User: How does a nanobody cover a site where oily side chains lie among acidic ones, across helix, strand and loop? The target is a bacterial YgiT-type zinc finger domain-containing protein.

Target: MKCFLCKGDMINKNTNYFLDLDGSIIIIKNVPSLVCDQCGEVFYENEVMKRIEKIIDLFKNALTEIAIVNYDNKVA

Starting nanobody: QLQLVESGGGLVQAGGSMRLSCAASGSYDIYHMGWHRQAPGKQRELVAAISFKYTRYDDSVKGRFTISRDNTKNTVYLQMNSLKVEDTAVYYCARYSPSTNRASYWGQGTQVTVSS

In silico complex, binder last:
């Protein structure tokens, strides 16, 4: 699969997702990702993005300032 | 390949309204998007950003501009109300990389000119 930004190849790899939402820092570990082997840009499939959104909603609704969670819902 | 196409710019009188659109070719890439602007002789500055359903605005546009996203059309919008001459700039749509929290891809820009 070709990179959306350059001519590199996309590699399946787990990465950490970082989000800084004004007053909240959320890190989601071990996210299934597509990483370009040339430019290093990270992309996610739609199912993965939907799960990330649900995880974010959980912690934003709980008024959490800092959260570090595993994508598979396993606590580190 | 991701493409960002801005539209909706043009000439408008002060106090008027205008809506900019940014159509994206990769639907899953519009979760982290923003609008930036660059006036002549000035640095490009953030105007508004959207991450999933959460939005933020530069203080100079808060209350006047609204960013929104329509996932069914793969499009991000900037509704600009109560326009001022100071809002005159080229407006750029940007995709942010979640790995760097920086804009990783820019549209070509659309000119907005606010006349008094």
């Amino acid at each position: 699969m070709k990179c959306f930004l350059c001519k590199g190849d996309m590699i399946n790899k787990n990465t950490n997702y970082f989000l800084d939402l004004d007053g909240s820092i959320i890190i989601i570990k071990n996210v299934p990702s597509l990483v370009c082997d040339q430019c290093g840009e990270v992309f996610y499939e739609n199912e993965v993005m939907k799960r990330i959104e649900k995880i974010i909603d959980l912690f934003k609704n709980a008024l959490t300032e800092i959260a570090i969670v595993n994508y598979d819902n396993k606590v580190a | 390949q991701l493409q960002l196409v801005e539209s909706g710019g043009g000439l408008v009188q002060a106090g008027g309204s205008m809506r900019l659109s940014c159509a994206a070719s990769g639907s899953y890439d519009i979760y982290h998007m923003g609008w930036h602007r660059q006036a002549p002789g000035k640095q490009r500055e953030l105007v508004a950003a959207i991450s999933f359903k959460y939005t933020r605005y530069d203080d100079s546009v808060k209350g006047r501009f609204t960013i929104s996203r329509d996932n069914t059309k793969n499009t991000v919008y900037l509704q600009m109300n109560s326009l001022k001459v100071e809002d005159t700039a080229v407006y750029y749509c940007a995709r942010y990389s979640p790995s760097t929290n920086r804009a990783s891809y820019w549209g070509q820009g659309t000119q907005v000119t606010v006349s008094s």

Model: It has to bury nonpolar surface while leaving charged groups with partners or water. All structures and outcomes here come from prediction, not measurement. Numbering is sequential along each chain, following no antibody scheme.

User: What does phenylalanine in place of the binder's Tyr28 do?

Model: The modelled interface improves, and the substitution is kept. This CDR1 tyrosine has no steady contact, whereas phenylalanine meets target Phe4 and Phe43. Losing the hydroxyl probably suits those nonpolar rings.

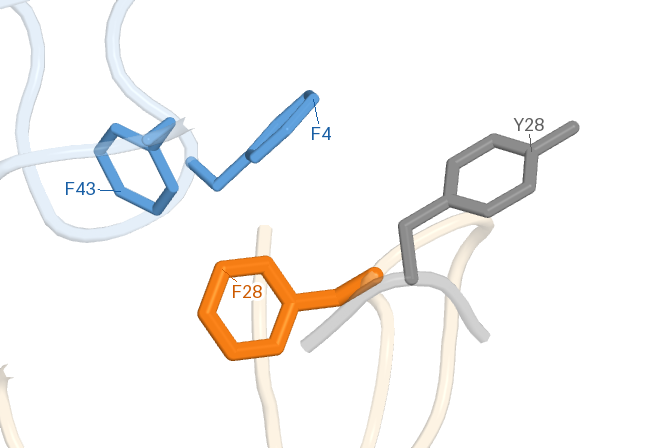
Phenylalanine (orange) in place of Tyr28 (gray, old binder overlaid on the new pose), with target Phe4 and Phe43 (blue). Each close-up shows one of several predicted models, with close polar atoms joined by dashes; some don't hold up in repeat predictions, and the text doesn't count them.

User: Next, glycine in place of Arg56, methionine in place of Arg95 and phenylalanine in place of Pro98?

Model: Predicted binding is far weaker, with no reliable pose. Beforehand, Arg56 and Pro98 hydrogen-bond to the target backbone at Asp20 and Phe18, and Arg95 forms a salt bridge with target Glu41. Disturbing any of these could matter.

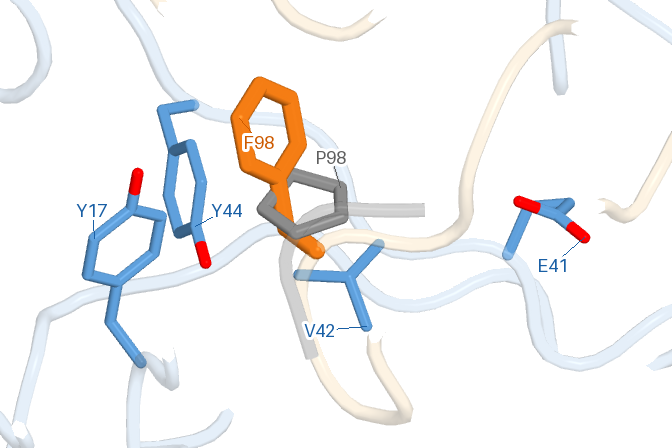
Phenylalanine in place of Pro98, with target Tyr17 and Tyr44.

User: Asparagine in place of Ser97 and glycine in place of Asn101, in CDR3?

Model: This step ranks higher, and both carry forward. Residue 97 trades a hydrogen bond with target Glu41 for one with the Gly40 backbone, plus contact with Val42. Gly101 nearly lets go of target Phe18, while binder Asp29 gains target Met49.

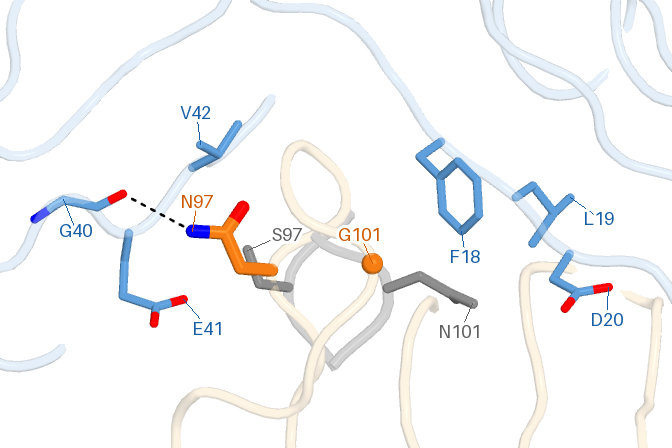
Asparagine and glycine in place of Ser97 and Asn101, with target Phe18, Gly40 and Glu41.

User: Isoleucine in place of both Tyr31 and Tyr54, with phenylalanine in place of Arg56?

Model: It ranks far lower and cannot be placed confidently. Tyr31 normally touches target Met49, and Arg56 target Asp22. Tyr54, in CDR2, lies against target Leu21, Ile56 and Lys60 and hydrogen-bonds to Asp57, which isoleucine's side chain cannot do.

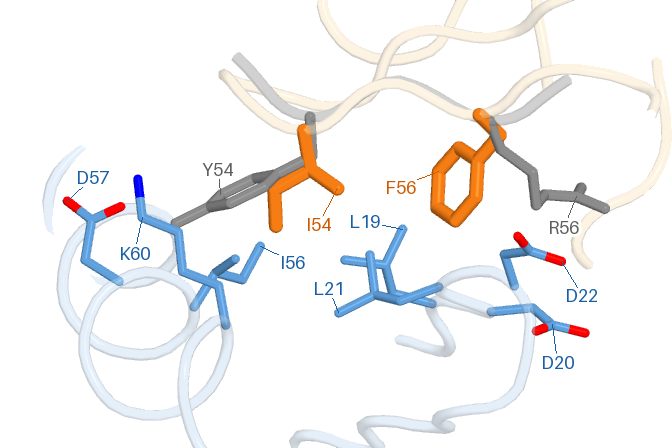
Isoleucine and phenylalanine in place of Tyr54 and Arg56, with target Leu21, Asp22 and Asp57.

User: Leucine in place of Ser27, glutamine in place of Tyr54 and alanine in place of Pro98?

Model: Predicted affinity decreases sharply, leaving no dependable pose. Ser27 only grazes target Phe4, so likelier costs are losing the Tyr54 ring and the proline's fit against target Tyr17 and Tyr44.

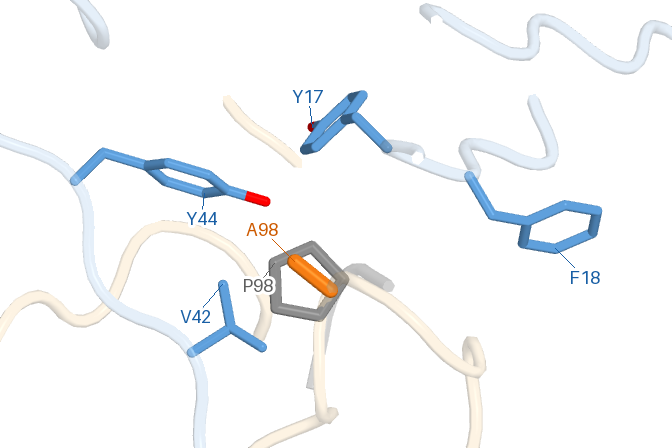
Alanine in place of Pro98, with target Tyr17 and Tyr44.

User: Threonine in place of Ser104?

Model: Predicted binding is about the same, so serine stays. Both offer a hydroxyl from CDR3, and both hydrogen-bond to target Glu41.

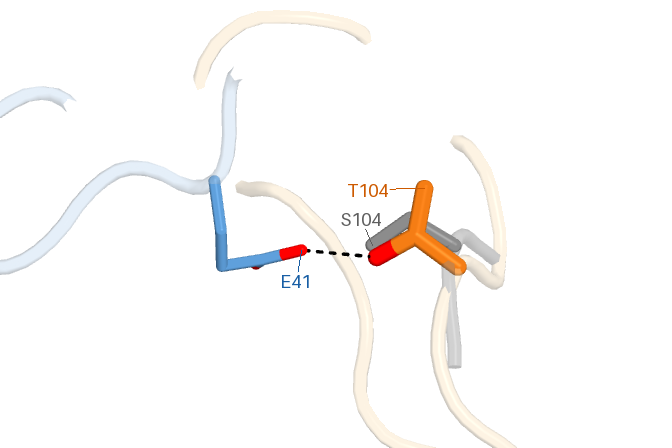
Threonine in place of Ser104, with target Glu41.

User: Isoleucine in place of Asp29 and aspartate in place of Phe52?

Model: The modelled interface deteriorates greatly, and the pose is uncertain. Both original residues touch target Met49, and Phe52 also covers Ile52, Glu53 and Ile56 on that helix. A carboxylate probably suits this oily, partly acidic patch poorly.

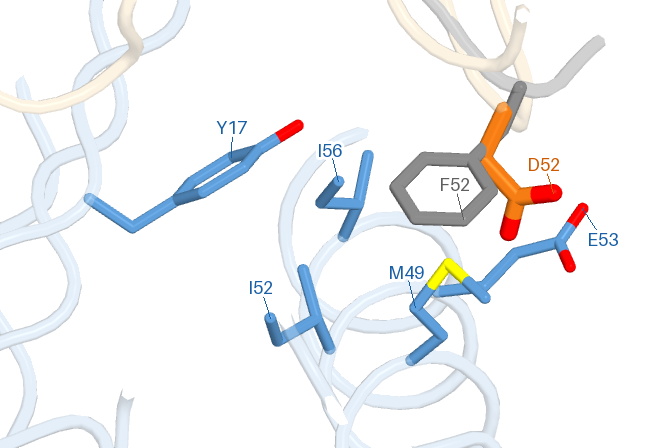
Aspartate in place of Phe52, overlaid on the earlier pose, with target Met49, Ile52 and Glu53.

User: Tyrosine in place of Phe28, asparagine in place of His32 and glutamate in place of Ser51?

Model: This is expected to be a weaker binder. Tyr28 gives up target Phe4 and Phe43, and Asn32 keeps the hydrogen bond to target Tyr17 but loses the ring packing. Glu51 gains fuller contact with target Leu19, apparently too little to compensate.

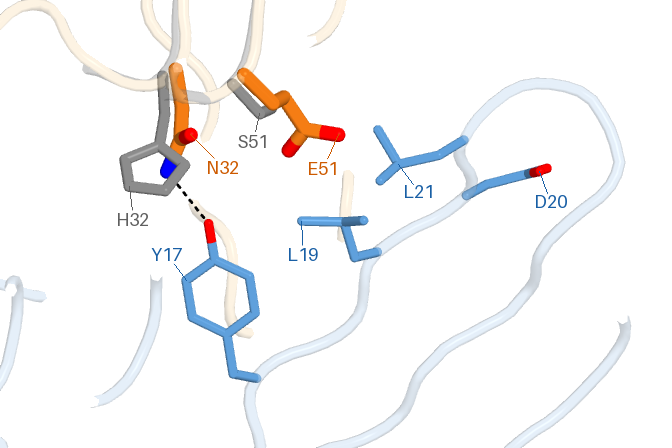
Glutamate and asparagine in place of Ser51 and His32, with target Tyr17 and Leu19.

User: Tyrosine in place of Asp29?

Model: Predicted binding is much weaker. The nanobody sits differently, with residue 29 leaving target Met49 for Tyr17, Leu19 and Ile56. The earlier arrangement may not accommodate a bulky ring here.

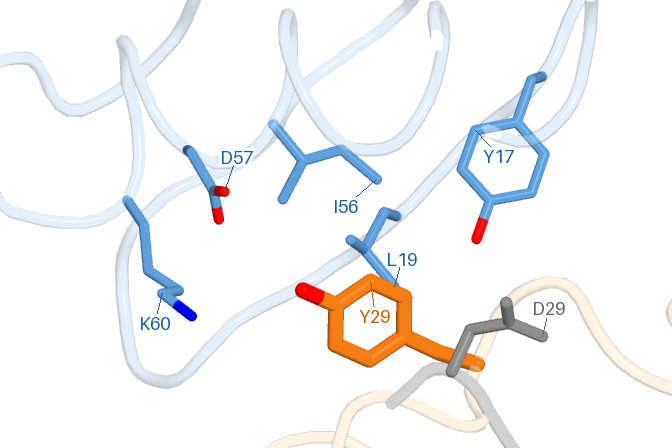
Tyrosine in place of Asp29, old binder overlaid on the new pose, with target Tyr17, Leu19 and Ile56.

User: Glutamate in place of Ser51, leucine in place of Phe52 and asparagine in place of Gly101?

Model: Predicted affinity increases greatly, making this the best design so far. Glu51 rests on target Leu19, and Asn101 regains target Phe18. Leu52 keeps the target helix's Met49, Ile52 and Glu53, though not Ile56. Meanwhile, Phe28 moves from target Phe4 and Phe43 to Leu5. Fuller strand coverage may help, but no single substitution can be credited.

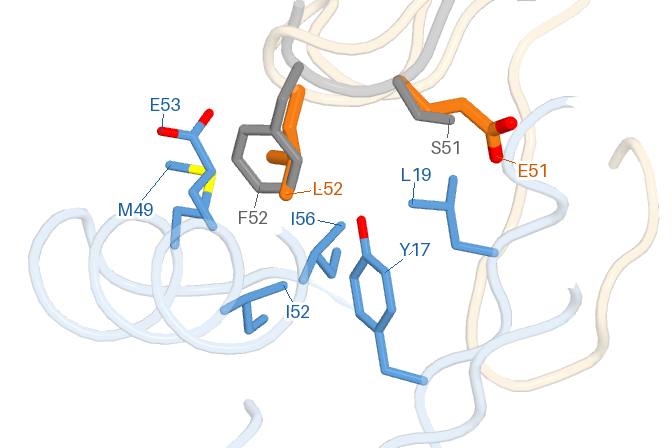
Leucine and glutamate in place of Phe52 and Ser51, with target Leu19, Met49 and Ile52.

User: Histidine in place of Tyr54 and leucine in place of Tyr105?

Model: That ranks far below the best design so far. Tyr54 spans target Leu19, Leu21, Glu53, Ile56 and Asp57, while histidine retains only Leu21. Leu105 still touches target Leu5, which points toward position 54 as the cause.

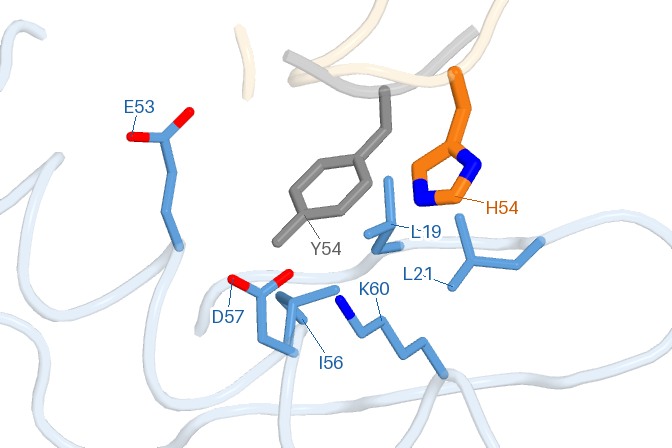
Histidine in place of Tyr54, with target Leu19, Leu21 and Asp57.

User: Phenylalanine in place of Asp29 and serine in place of Asn97?

Model: The modelled interface deteriorates markedly. Residue 29 merely brushes the target before and after, and Ser97 bonds to target Glu41 instead of Gly40. The pose shifts and His32 loses target Tyr17, perhaps again because of bulk at 29.

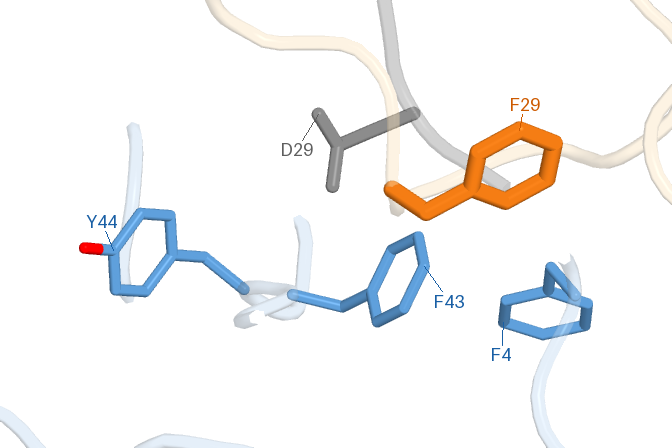
Phenylalanine in place of Asp29, old binder overlaid on the new pose, with target Phe43 and Tyr44.

User: Asparagine in place of Tyr54 and histidine in place of Tyr105?

Model: A far weaker binder is expected, and no trustworthy pose emerges. Asparagine is probably too short and polar to bridge the target's strand and helix as tyrosine does. Tyr105's contact with target Leu5 may also suffer.

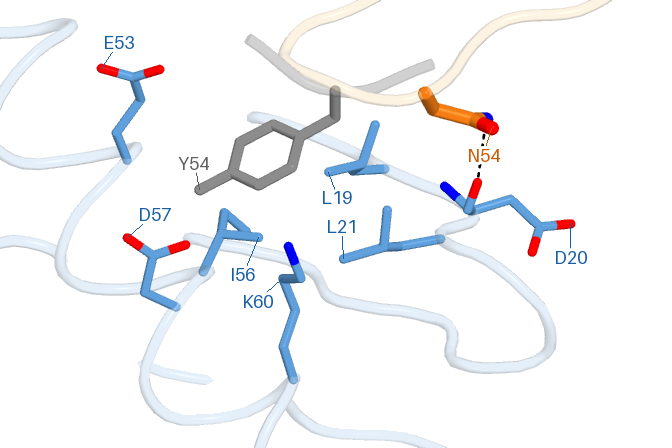
Asparagine in place of Tyr54, with target Leu21, Ile56 and Asp57.

User: Tryptophan in place of both Tyr31 and Pro98, with valine in place of Leu52?

Model: Predicted affinity decreases steeply. Trp31 adds a hydrogen bond to target Asn46, and Trp98 reaches target Val42 and Met49, but the backbone bond to target Phe18 disappears. Val52 holds only target Glu53, and His32 loses target Tyr17. The added bulk seems no replacement for the original fit.

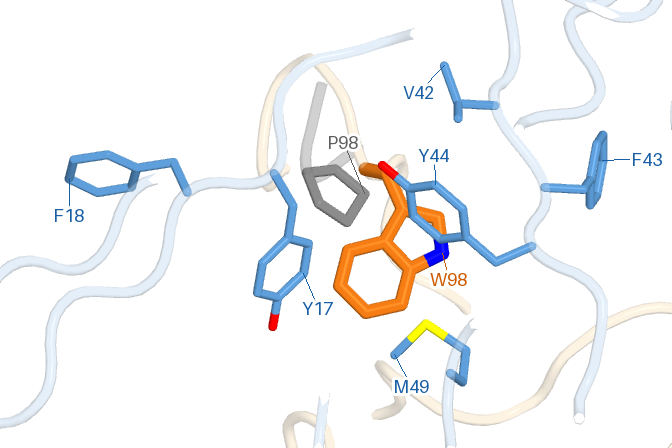
Tryptophan in place of Pro98, with target Tyr17, Phe18 and Tyr44.

User: Arginine in place of Tyr54, histidine in place of Tyr96 and serine in place of Asn101?

Model: This step ranks much lower. In a shifted pose, Arg54 forms a salt bridge with target Asp22 but abandons tyrosine's nonpolar contacts. His96 loses a marginal contact with target Glu41, and Ser101 releases target Phe18.

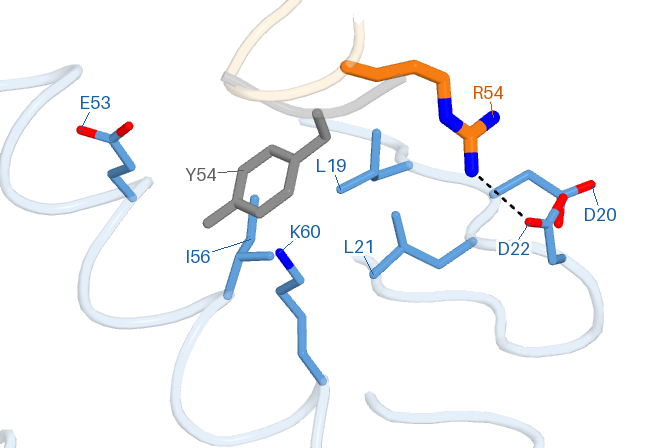
Arginine in place of Tyr54, with target Leu21 and Asp22.

User: Lysine in place of Tyr105?

Model: The ranking is essentially unchanged, and tyrosine stays. Lysine drops the contact with target Leu5, while binder Leu2 and Phe28 regain target Phe4, possibly offsetting the loss.

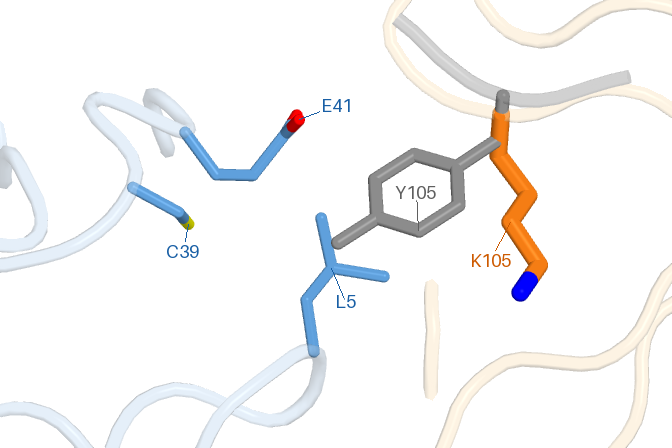
Lysine in place of Tyr105, with target Leu5 and Glu41.

User: Asparagine in place of His32, isoleucine in place of Leu52 and proline in place of Ser99?

Model: Predicted binding is far weaker, without a credible pose. The substitutions remove a ring from target Tyr17 and Tyr44, alter branching against the helix, and may stiffen CDR3 beside target Thr15. Their effects cannot be separated.

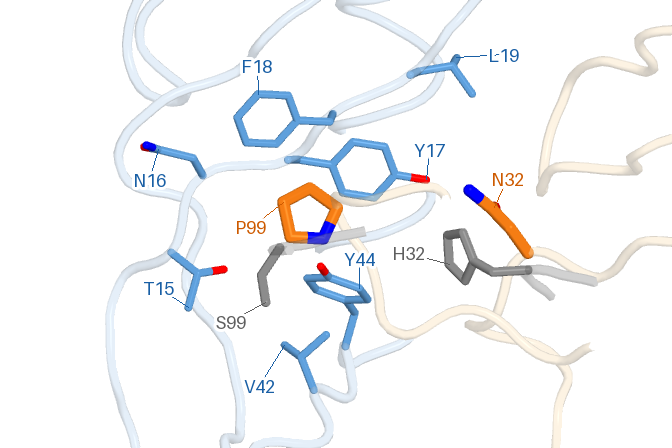
Proline and asparagine in place of Ser99 and His32, overlaid on the earlier pose, with target Thr15, Tyr17 and Tyr44.

User: Which design ranks highest overall?

Model: The one with Phe28, Glu51, Leu52 and Asn97, which is predicted to bind far more strongly than the start and has a confidently modelled interface.

Its sequence: QLQLVESGGGLVQAGGSMRLSCAASGSFDIYHMGWHRQAPGKQRELVAAIELKYTRYDDSVKGRFTISRDNTKNTVYLQMNSLKVEDTAVYYCARYNPSTNRASYWGQGTQVTVSS

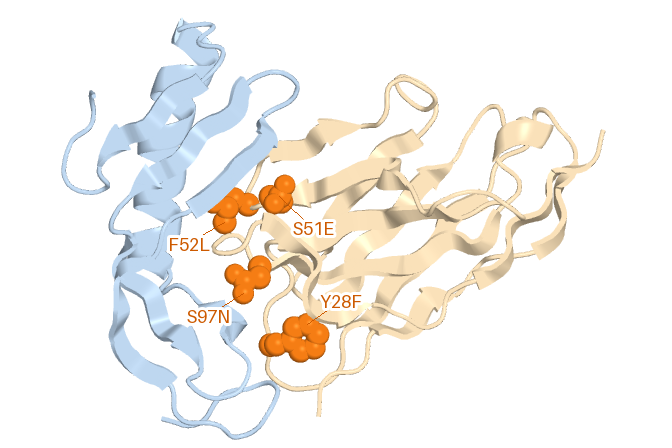
The final complex, with the target pale blue, the binder pale orange and side chains differing from the start as orange spheres.

User: What does this target want from a binder?

Model: In CDR2, the predictions favor Tyr54, whose ring covers target Leu19, Leu21 and Ile56 while it hydrogen-bonds to Asp57. Beside it, they favor nonpolar Leu52 on the helix, with Glu51 on target Leu19 and positive Lys53 paired with target Asp57.

In CDR1 and CDR3, they favor phenylalanine over tyrosine at 28, the compact rings of His32 and Pro98 against target Tyr17 and Tyr44, and polar Arg95, Asn97 and Ser104 around target Gly40 and Glu41. Threonine at 104 and lysine at 105 are tolerated.

They disfavor bulk at binder position 29 and every variant replacing Tyr54, Pro98 or His32, although those three change only alongside other substitutions.